# Side-chain substitutions in a minibinder against CsoR

The target was the bacterial copper-sensing transcriptional repressor CsoR.

Target sequence: MGSHHKHHKSVINRLARIEGHVRSIKEMASNHRDCGDLLIQIAAARSALDNVGKLILKDHLRECVVEGVESGNKDKVLADLEEALNQFIR

Starting minibinder sequence: PSTPPEDDDEARARYYLRIAYALAHPSPEMKRAMRSLLRALRALMAGSEGEARAERVVRRIRDIYGL

Computed backbone of the complex, before any changes:
């Protein structure tokens, strides 16, 4: 399960920016920022994190296709992709 | 590369919203790469017993990425 393509520099850099954003939200909450403003920030951070998930899913799809071509095990490719989609869902 | 404002809560909030918005959607490059990968997946599954299942997976992925 260890993919050498997972968690590339781009994913890590985006996660670092989201980490800073969440830290800022924590500080806003500590400073009694209005709840509506906090919800706007939280929704934006959630959307950014969701897109990081899309980057990872794209890399996973690439690995599944390559593995399917090399191994010929087509049923495993679809099963692995469906599992990932179900876990990533919304 | 800009940095978040340190002493202005409003400016810092706007900075992070701008950054988060820029990060929140698949880029045209990501969409292009995903289209190519989906094409490869369909080619891999063409003519197999799993072809109909593959088309459902492709549709789900297209919906997720806005393709």
């Amino acid at each position: 399960m260890g993919s050498h393509h997972k968690h590339h520099k781009s994913v890590i850099n985006r996660l670092a920016r989201i980490e800073g954003h969440v830290r800022s939200i924590k500080e806003m909450a500590s400073n009694h920022r209005d709840c509506g403003d906090l919800l706007i920030q939280i929704a934006a951070a959630r959307s950014a994190l969701d897109n990081v998930g899309k980057l990872i899913l794209k890399d996973h799809l690439r690995e599944c296709v390559v593995e399917g071509v090399e191994s010929g095990n087509k049923d495993k490719v679809l099963a692995d992709l469906e599992e990932a989609l179900n876990q990533f869902i919304r | 590369p800009s940095t978040p404002p340190e002493d202005d809560d409003e400016a810092r909030a706007r900075y992070y919203l701008r950054i988060a918005y820029a990060l929140a959607h698949p880029s045209p490059e990501m969409k292009r790469a995903m289209r190519s990968l989906l094409r490869a997946l369909r080619a891999l599954m063409a003519g197999s017993e799993g072809e109909a299942r593959a088309e459902r997976v492709v549709r789900r992925i297209r919906d997720i990425y806005g393709l």

All structures and binding effects described here were predicted by a model, and none was measured in an experiment.

## 1. Leu44 to Lys and Ser48 to Gln

The first mutant changed binder Leu44 to Lys in helix 2 and Ser48 to Gln in the following loop, and was predicted to bind far worse. Leu44 had rested against target Gly68, Val69, Lys74 and Val77, with a backbone hydrogen bond to Lys74, which binder Ser48 only grazed. The mutant could not be placed reliably, so its contacts were unknown. A charged lysine plausibly suited the valine-lined patch poorly, although neither substitution was tested alone. The starting design remained the parent.

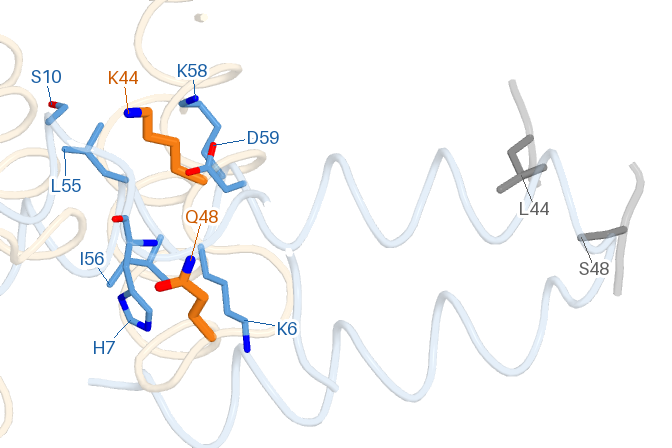
Leu44 to Lys and Ser48 to Gln, overlaid on the parent's pose, with old side chains gray, new ones orange and target residues, including Lys6, Leu55 and Lys58, blue. Here and below, any dashes link polar atoms that lie close in one sampled model; the description keeps to bonds found in a majority of the models.

## 2. Ile64 to Leu

Changing Ile64 to Leu in helix 3 made the design more likely to bind, by the model. Both residues touched target Lys54 and formed a backbone hydrogen bond with it, but leucine also reached target Phe88 and Ile89. Leucine branches farther from the backbone than isoleucine, which may have improved the fit to this hydrophobic surface. Contacts also shifted elsewhere, including a new salt bridge between binder Arg60 and target Glu82. This mutant became the parent.

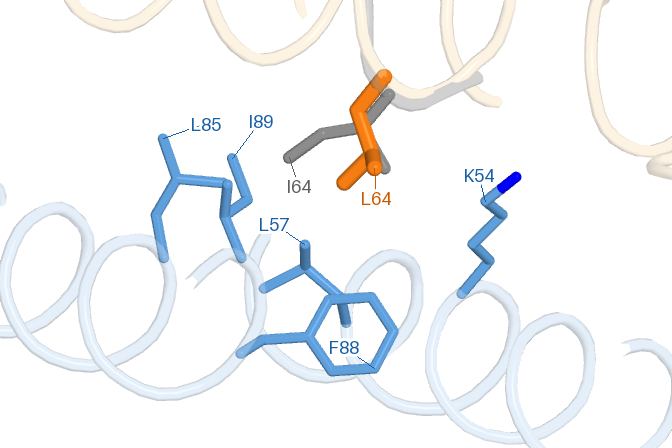
Ile64 to Leu, with target Lys54, Leu57, Leu85, Phe88 and Ile89.

## 3. Ala20 to Tyr and Leu44 to Lys

Ala20 to Tyr in binder helix 1, combined with Leu44 to Lys in helix 2, was predicted to be severely damaging. In the parent, Ala20 sat against target Ala44, and Leu44 against target Gly68, Val69 and Lys74. No dependable arrangement emerged for the mutant. Tyrosine may have been too large for a spot where two alanines met, but the lysine, shared with mutant 1, could have accounted for the loss by itself. Neither substitution was kept.

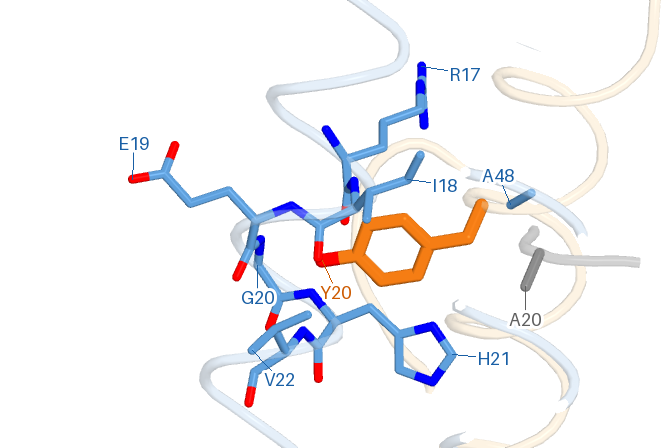
Ala20 to Tyr, overlaid on the parent's pose, with target residues including Arg17, Gly20, His21 and Ala48.

## 4. Tyr16 to Ser

With Tyr16 to Ser in helix 1, the binder was predicted to bind worse. The tyrosine had lain across target Gly20, His21 and Ser24, whereas serine reached only His21. A glycine leaves a shallow hollow on a helix that an aromatic ring can cover, and losing that cover probably contributed. Among other shifts, binder Glu10 lost its salt bridge to target Arg33. Tyr16 was retained.

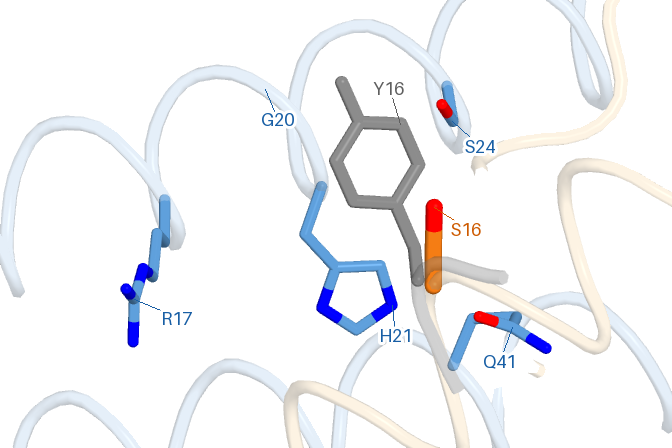
Tyr16 to Ser, with target residues including Gly20, His21 and Ser24.

## 5. Leu23 to Asp and Gly50 to His

The pairing of Leu23 to Asp in binder helix 1 with Gly50 to His in helix 3 was predicted to be advantageous. Leu23 had leaned against target Arg14 and Arg17 without answering their charge. Aspartate formed salt bridges with both and preserved the backbone hydrogen bond to target Asn51.

Binder Gly50 had scarcely reached target Asp75 and Leu78, while histidine settled against both and against Lys74. Binder Leu44 meanwhile lost its hold on that lysine. Charge pairing, the added surface at position 50 or both could have produced the gain. The two substitutions were carried forward.

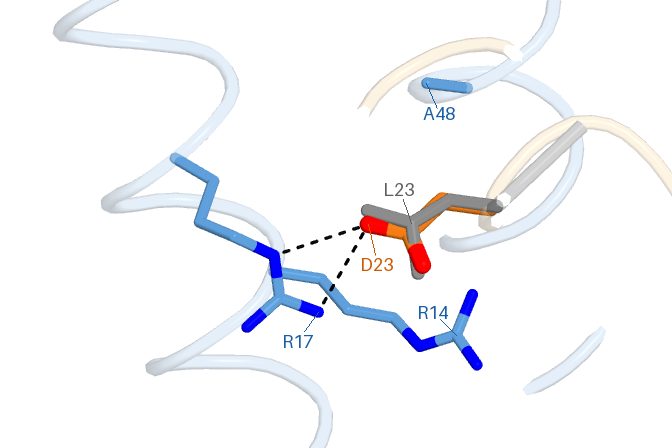
Leu23 to Asp, with target Arg14, Arg17 and Ala48.

## 6. Met45 to Trp

Met45 to Trp in helix 2 left the binder less likely to bind, by the model. Tryptophan met the same target residues as methionine, Lys74, Val77 and Leu78, and added a hydrogen bond to the Lys74 backbone. Other contacts appeared too, but binder Ser48 and His50 lost contact with target Lys74, and binder Ala54 with target Leu78. The rigid ring may have disturbed a junction that flexible methionine filled more easily. The parent was kept.

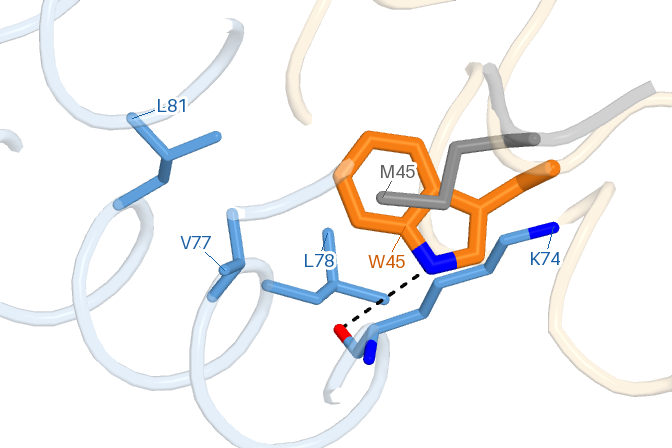
Met45 to Trp, with target Lys74, Val77, Leu78 and Leu81.

## 7. Tyr15 to Trp and Tyr21 to Arg

A mutant carrying Tyr15 to Trp and Tyr21 to Arg, both in binder helix 1, was predicted to bind better. Tyr15 had made no consistent contact, and tryptophan only brushed target Arg17. Tyr21 had rested on target Ala44, while arginine made merely glancing contact with Ala44 and Ile40. Binder Ile19 also lost contact with target Arg17. These contacts did not explain the improvement. Both substitutions passed into the new parent.

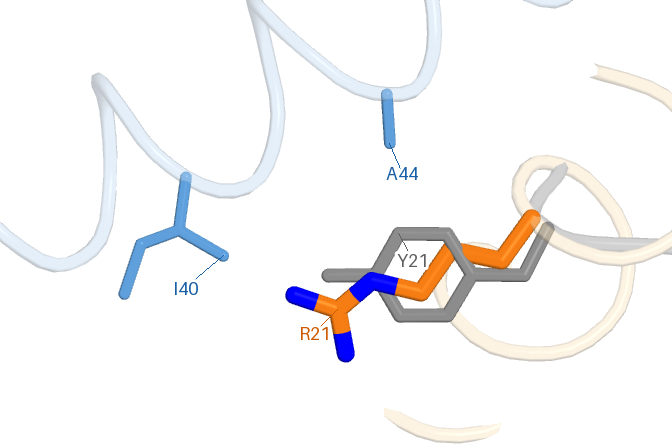
Tyr21 to Arg, with target Ile40 and Ala44.

## 8. Ala13 to Ser and Leu37 to Tyr

Ala13 to Ser in binder helix 1 and Leu37 to Tyr in helix 2 were predicted to be tolerated, without a clear gain. Position 13 kept its backbone hydrogen bond to target Gln41. Tyrosine preserved the leucine's contacts with target Leu61 and Arg62 and extended to Lys58, suggesting that the site had room for a larger residue but little need of one. The parent was unchanged.

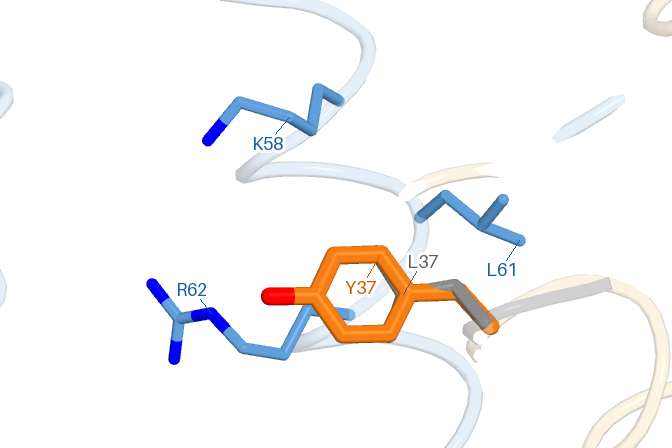
Leu37 to Tyr, with target Lys58, Leu61 and Arg62.

## 9. Leu37 to Arg

After the single substitution Leu37 to Arg, the design was predicted to bind about as well as the parent. Arginine maintained contact with target Leu61 and Arg62, lay along Lys58 with a hydrogen bond to its backbone, and formed a salt bridge with Asp59. It also brought positive charge close to target Lys58 and Arg62, so repulsion may have offset the new attractions. Binder Leu37 stayed.

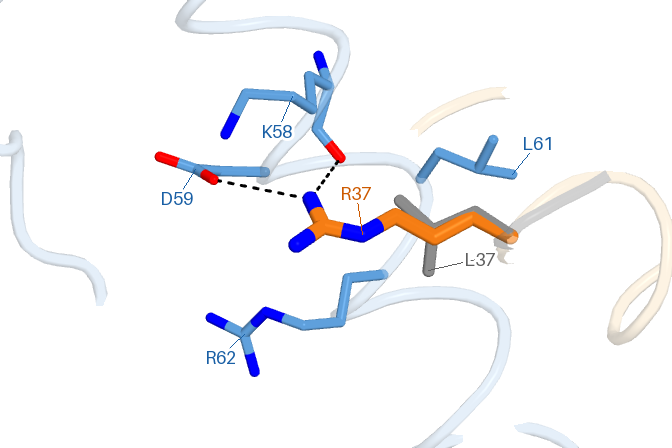
Leu37 to Arg, with target Lys58, Asp59, Leu61 and Arg62.

## 10. Pro26 to Leu and Tyr65 to Asp

Combining Pro26 to Leu in the binder's loop after helix 1 with Tyr65 to Asp in helix 3 was predicted to be damaging. Leucine kept the proline's contact with target Lys54 and added Asn51. Binder Tyr65 had lain against target Lys54 and Leu57 and hydrogen-bonded to the backbone of Lys54 and Lys58. Aspartate gained a salt bridge to Lys54 but gave up those hydrogen bonds and the Leu57 contact. Losing the tyrosine seemed the likelier cause, though removing proline could also have loosened the loop. Both were set aside.

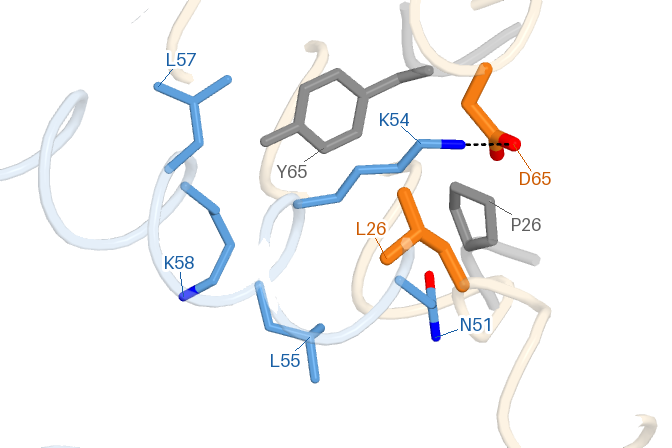
Tyr65 to Asp and Pro26 to Leu, with target Asn51, Lys54, Leu55, Leu57 and Lys58.

## 11. Met30 to Glu and Leu64 to Val

With Met30 to Glu in helix 2 and Leu64 to Val in helix 3, the binder was about as likely to bind as before, by the model. Glutamate kept the methionine's contacts with target Leu55 and Lys58, lost Lys54 and formed a salt bridge with Arg14. Valine still met target Lys54 and Ile89 but fell short of Phe88. A gain at one site may have masked a loss at the other, or both effects may have been small. Neither was adopted.

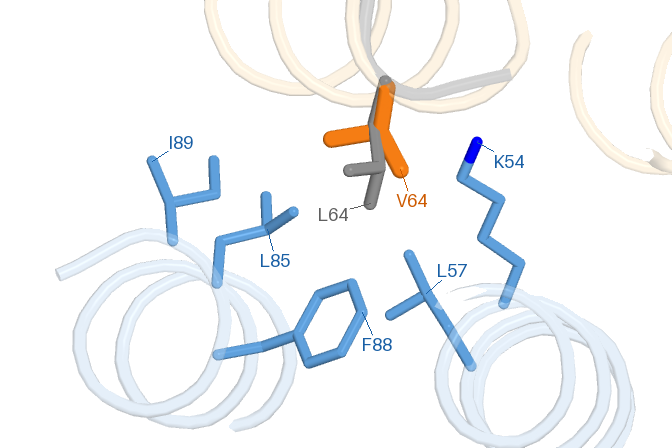
Leu64 to Val, with target residues including Lys54, Phe88 and Ile89.

## 12. Ala24 to Gly

Ala24 to Gly, at the end of binder helix 1, was predicted to be tolerated. Alanine had sat against target Ser47, while glycine only skimmed Ser47, Ala48 and Asn51, and binder Pro26 lost contact with target Lys54. The methyl group apparently contributed little, but its removal offered no clear advantage and the parent was retained.

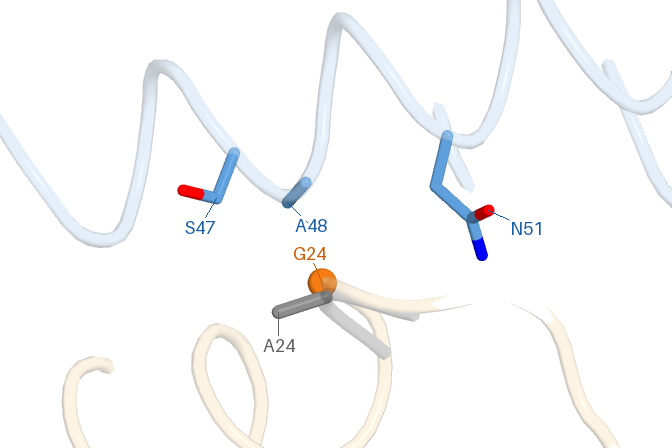
Ala24 to Gly, with target Ser47, Ala48 and Asn51.

## 13. Met30 to Glu and His50 to Leu

Met30 to Glu, now paired with His50 to Leu in binder helix 3, left predicted binding essentially unchanged. Glutamate again formed a salt bridge with target Arg14. As in mutant 11, binder Tyr65 lost its hydrogen bond to the backbone of target Lys58, a possible offsetting cost. Leucine covered target Lys74, Asp75 and Leu78 as histidine had, suggesting that the imidazole ring was dispensable. The parent stood.

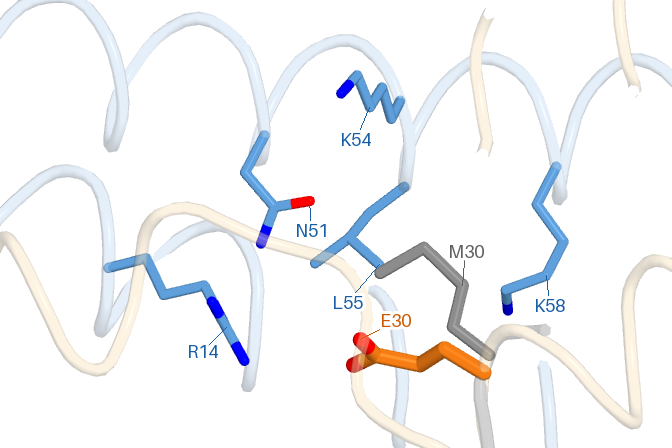
Met30 to Glu, with target Arg14, Asn51, Lys54, Leu55 and Lys58.

## 14. Arg12 to Lys and Ala33 to Arg

The binder substitutions Arg12 to Lys in helix 1 and Ala33 to Arg in helix 2 were together predicted to be neutral. Lysine preserved the positive charge and the salt bridge to target Glu27. Position 33 remained at the fringe of target Lys58 with either side chain. The interface was thus little altered, and neither change was carried forward.

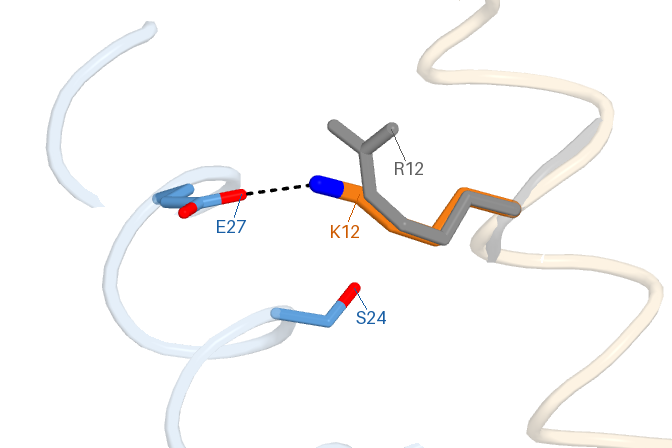
Arg12 to Lys, with target Ser24 and Glu27.

## 15. Arg53 to Leu

Arg53 to Leu in helix 3 made the binder far less likely to bind, by the model. Arginine had formed salt bridges with target Asp75 and Glu82 while lying against Leu78. Leucine kept only the Leu78 contact, and binder Glu49 now sat near the like charge of target Asp75. Because this substitution was made alone, it strongly suggested that the acidic patch needed a positive partner and that hydrophobic contact was no replacement. Arg53 was kept.

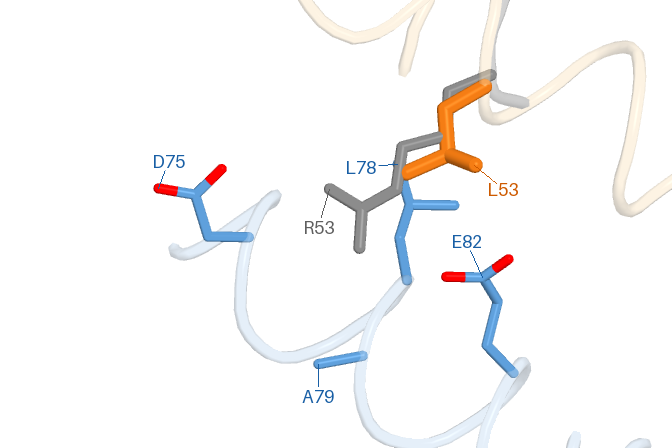
Arg53 to Leu, with target Asp75, Leu78, Ala79 and Glu82.

## 16. Ala13 to Ser and His50 to Glu

A mutant with Ala13 to Ser in binder helix 1 and His50 to Glu in helix 3 was predicted to bind much like the parent. Serine again preserved the backbone hydrogen bond to target Gln41. Glutamate stayed against target Lys74 and Leu78 but lost the histidine's contact with Asp75. Together with mutant 13, this suggested that position 50 accepted quite different chemistries. The parent was not replaced.

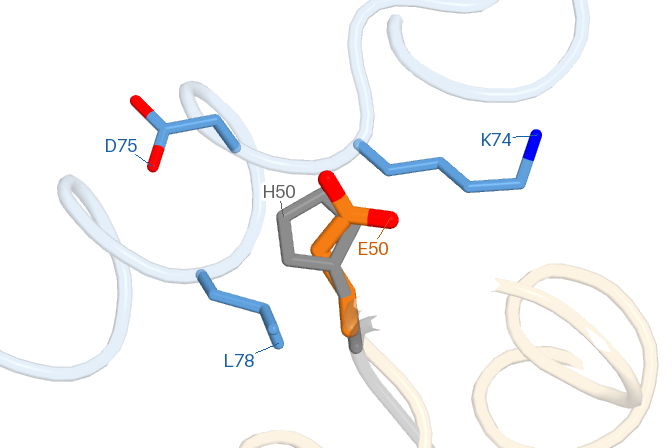
His50 to Glu, with target Lys74, Asp75 and Leu78.

## The resulting design and what the predictions favored

The best design overall was mutant 7, which carried Tyr15 to Trp, Tyr21 to Arg, Leu23 to Asp, Gly50 to His and Ile64 to Leu. It was predicted to bind far better than the starting design, and its interface was modelled with confidence.

Final minibinder sequence: PSTPPEDDDEARARWYLRIARADAHPSPEMKRAMRSLLRALRALMAGSEHEARAERVVRRIRDLYGL

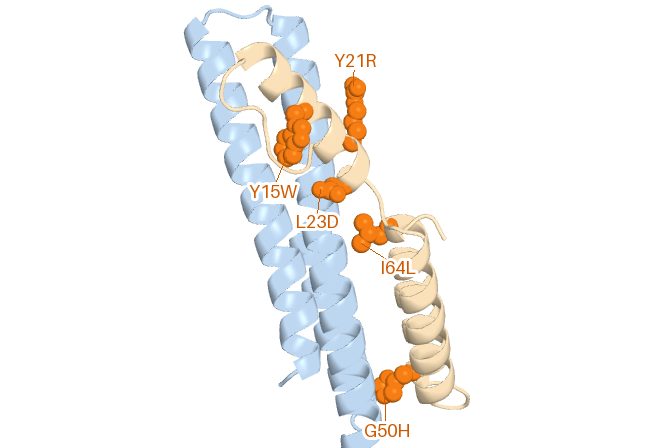
The whole final complex, with the target pale blue, the binder pale orange and the side chains that differ from the start as orange spheres.

The predictions favored a binder that answered the target's charged patches. The clearest case was binder Arg53, spanning target Asp75 and Glu82. An aspartate at binder position 23 complemented target Arg14 and Arg17, although its benefit was never separated from that of replacing Gly50. Either arginine or lysine at binder position 12 paired with target Glu27.

Elsewhere the model favored side chains of a fitting shape: an aromatic ring at binder position 16 over target Gly20 and His21, methionine rather than tryptophan at 45 beside target Val77 and Leu78, and leucine rather than isoleucine at 64 against target Phe88 and Ile89. Paired substitutions gave less certain support to binder Ala20, Leu44 and Tyr65, and to Trp15 with Arg21. Binder positions 13, 24, 30, 33, 37 and 50 appeared permissive.

The changes to avoid, by these predictions, were removing the charge at binder position 53, shrinking 16, enlarging 45 and probably placing lysine at 44 or aspartate at 65. An added salt bridge or hydrogen bond did not reliably improve predicted binding when it came with nearby like charges or the loss of existing contacts.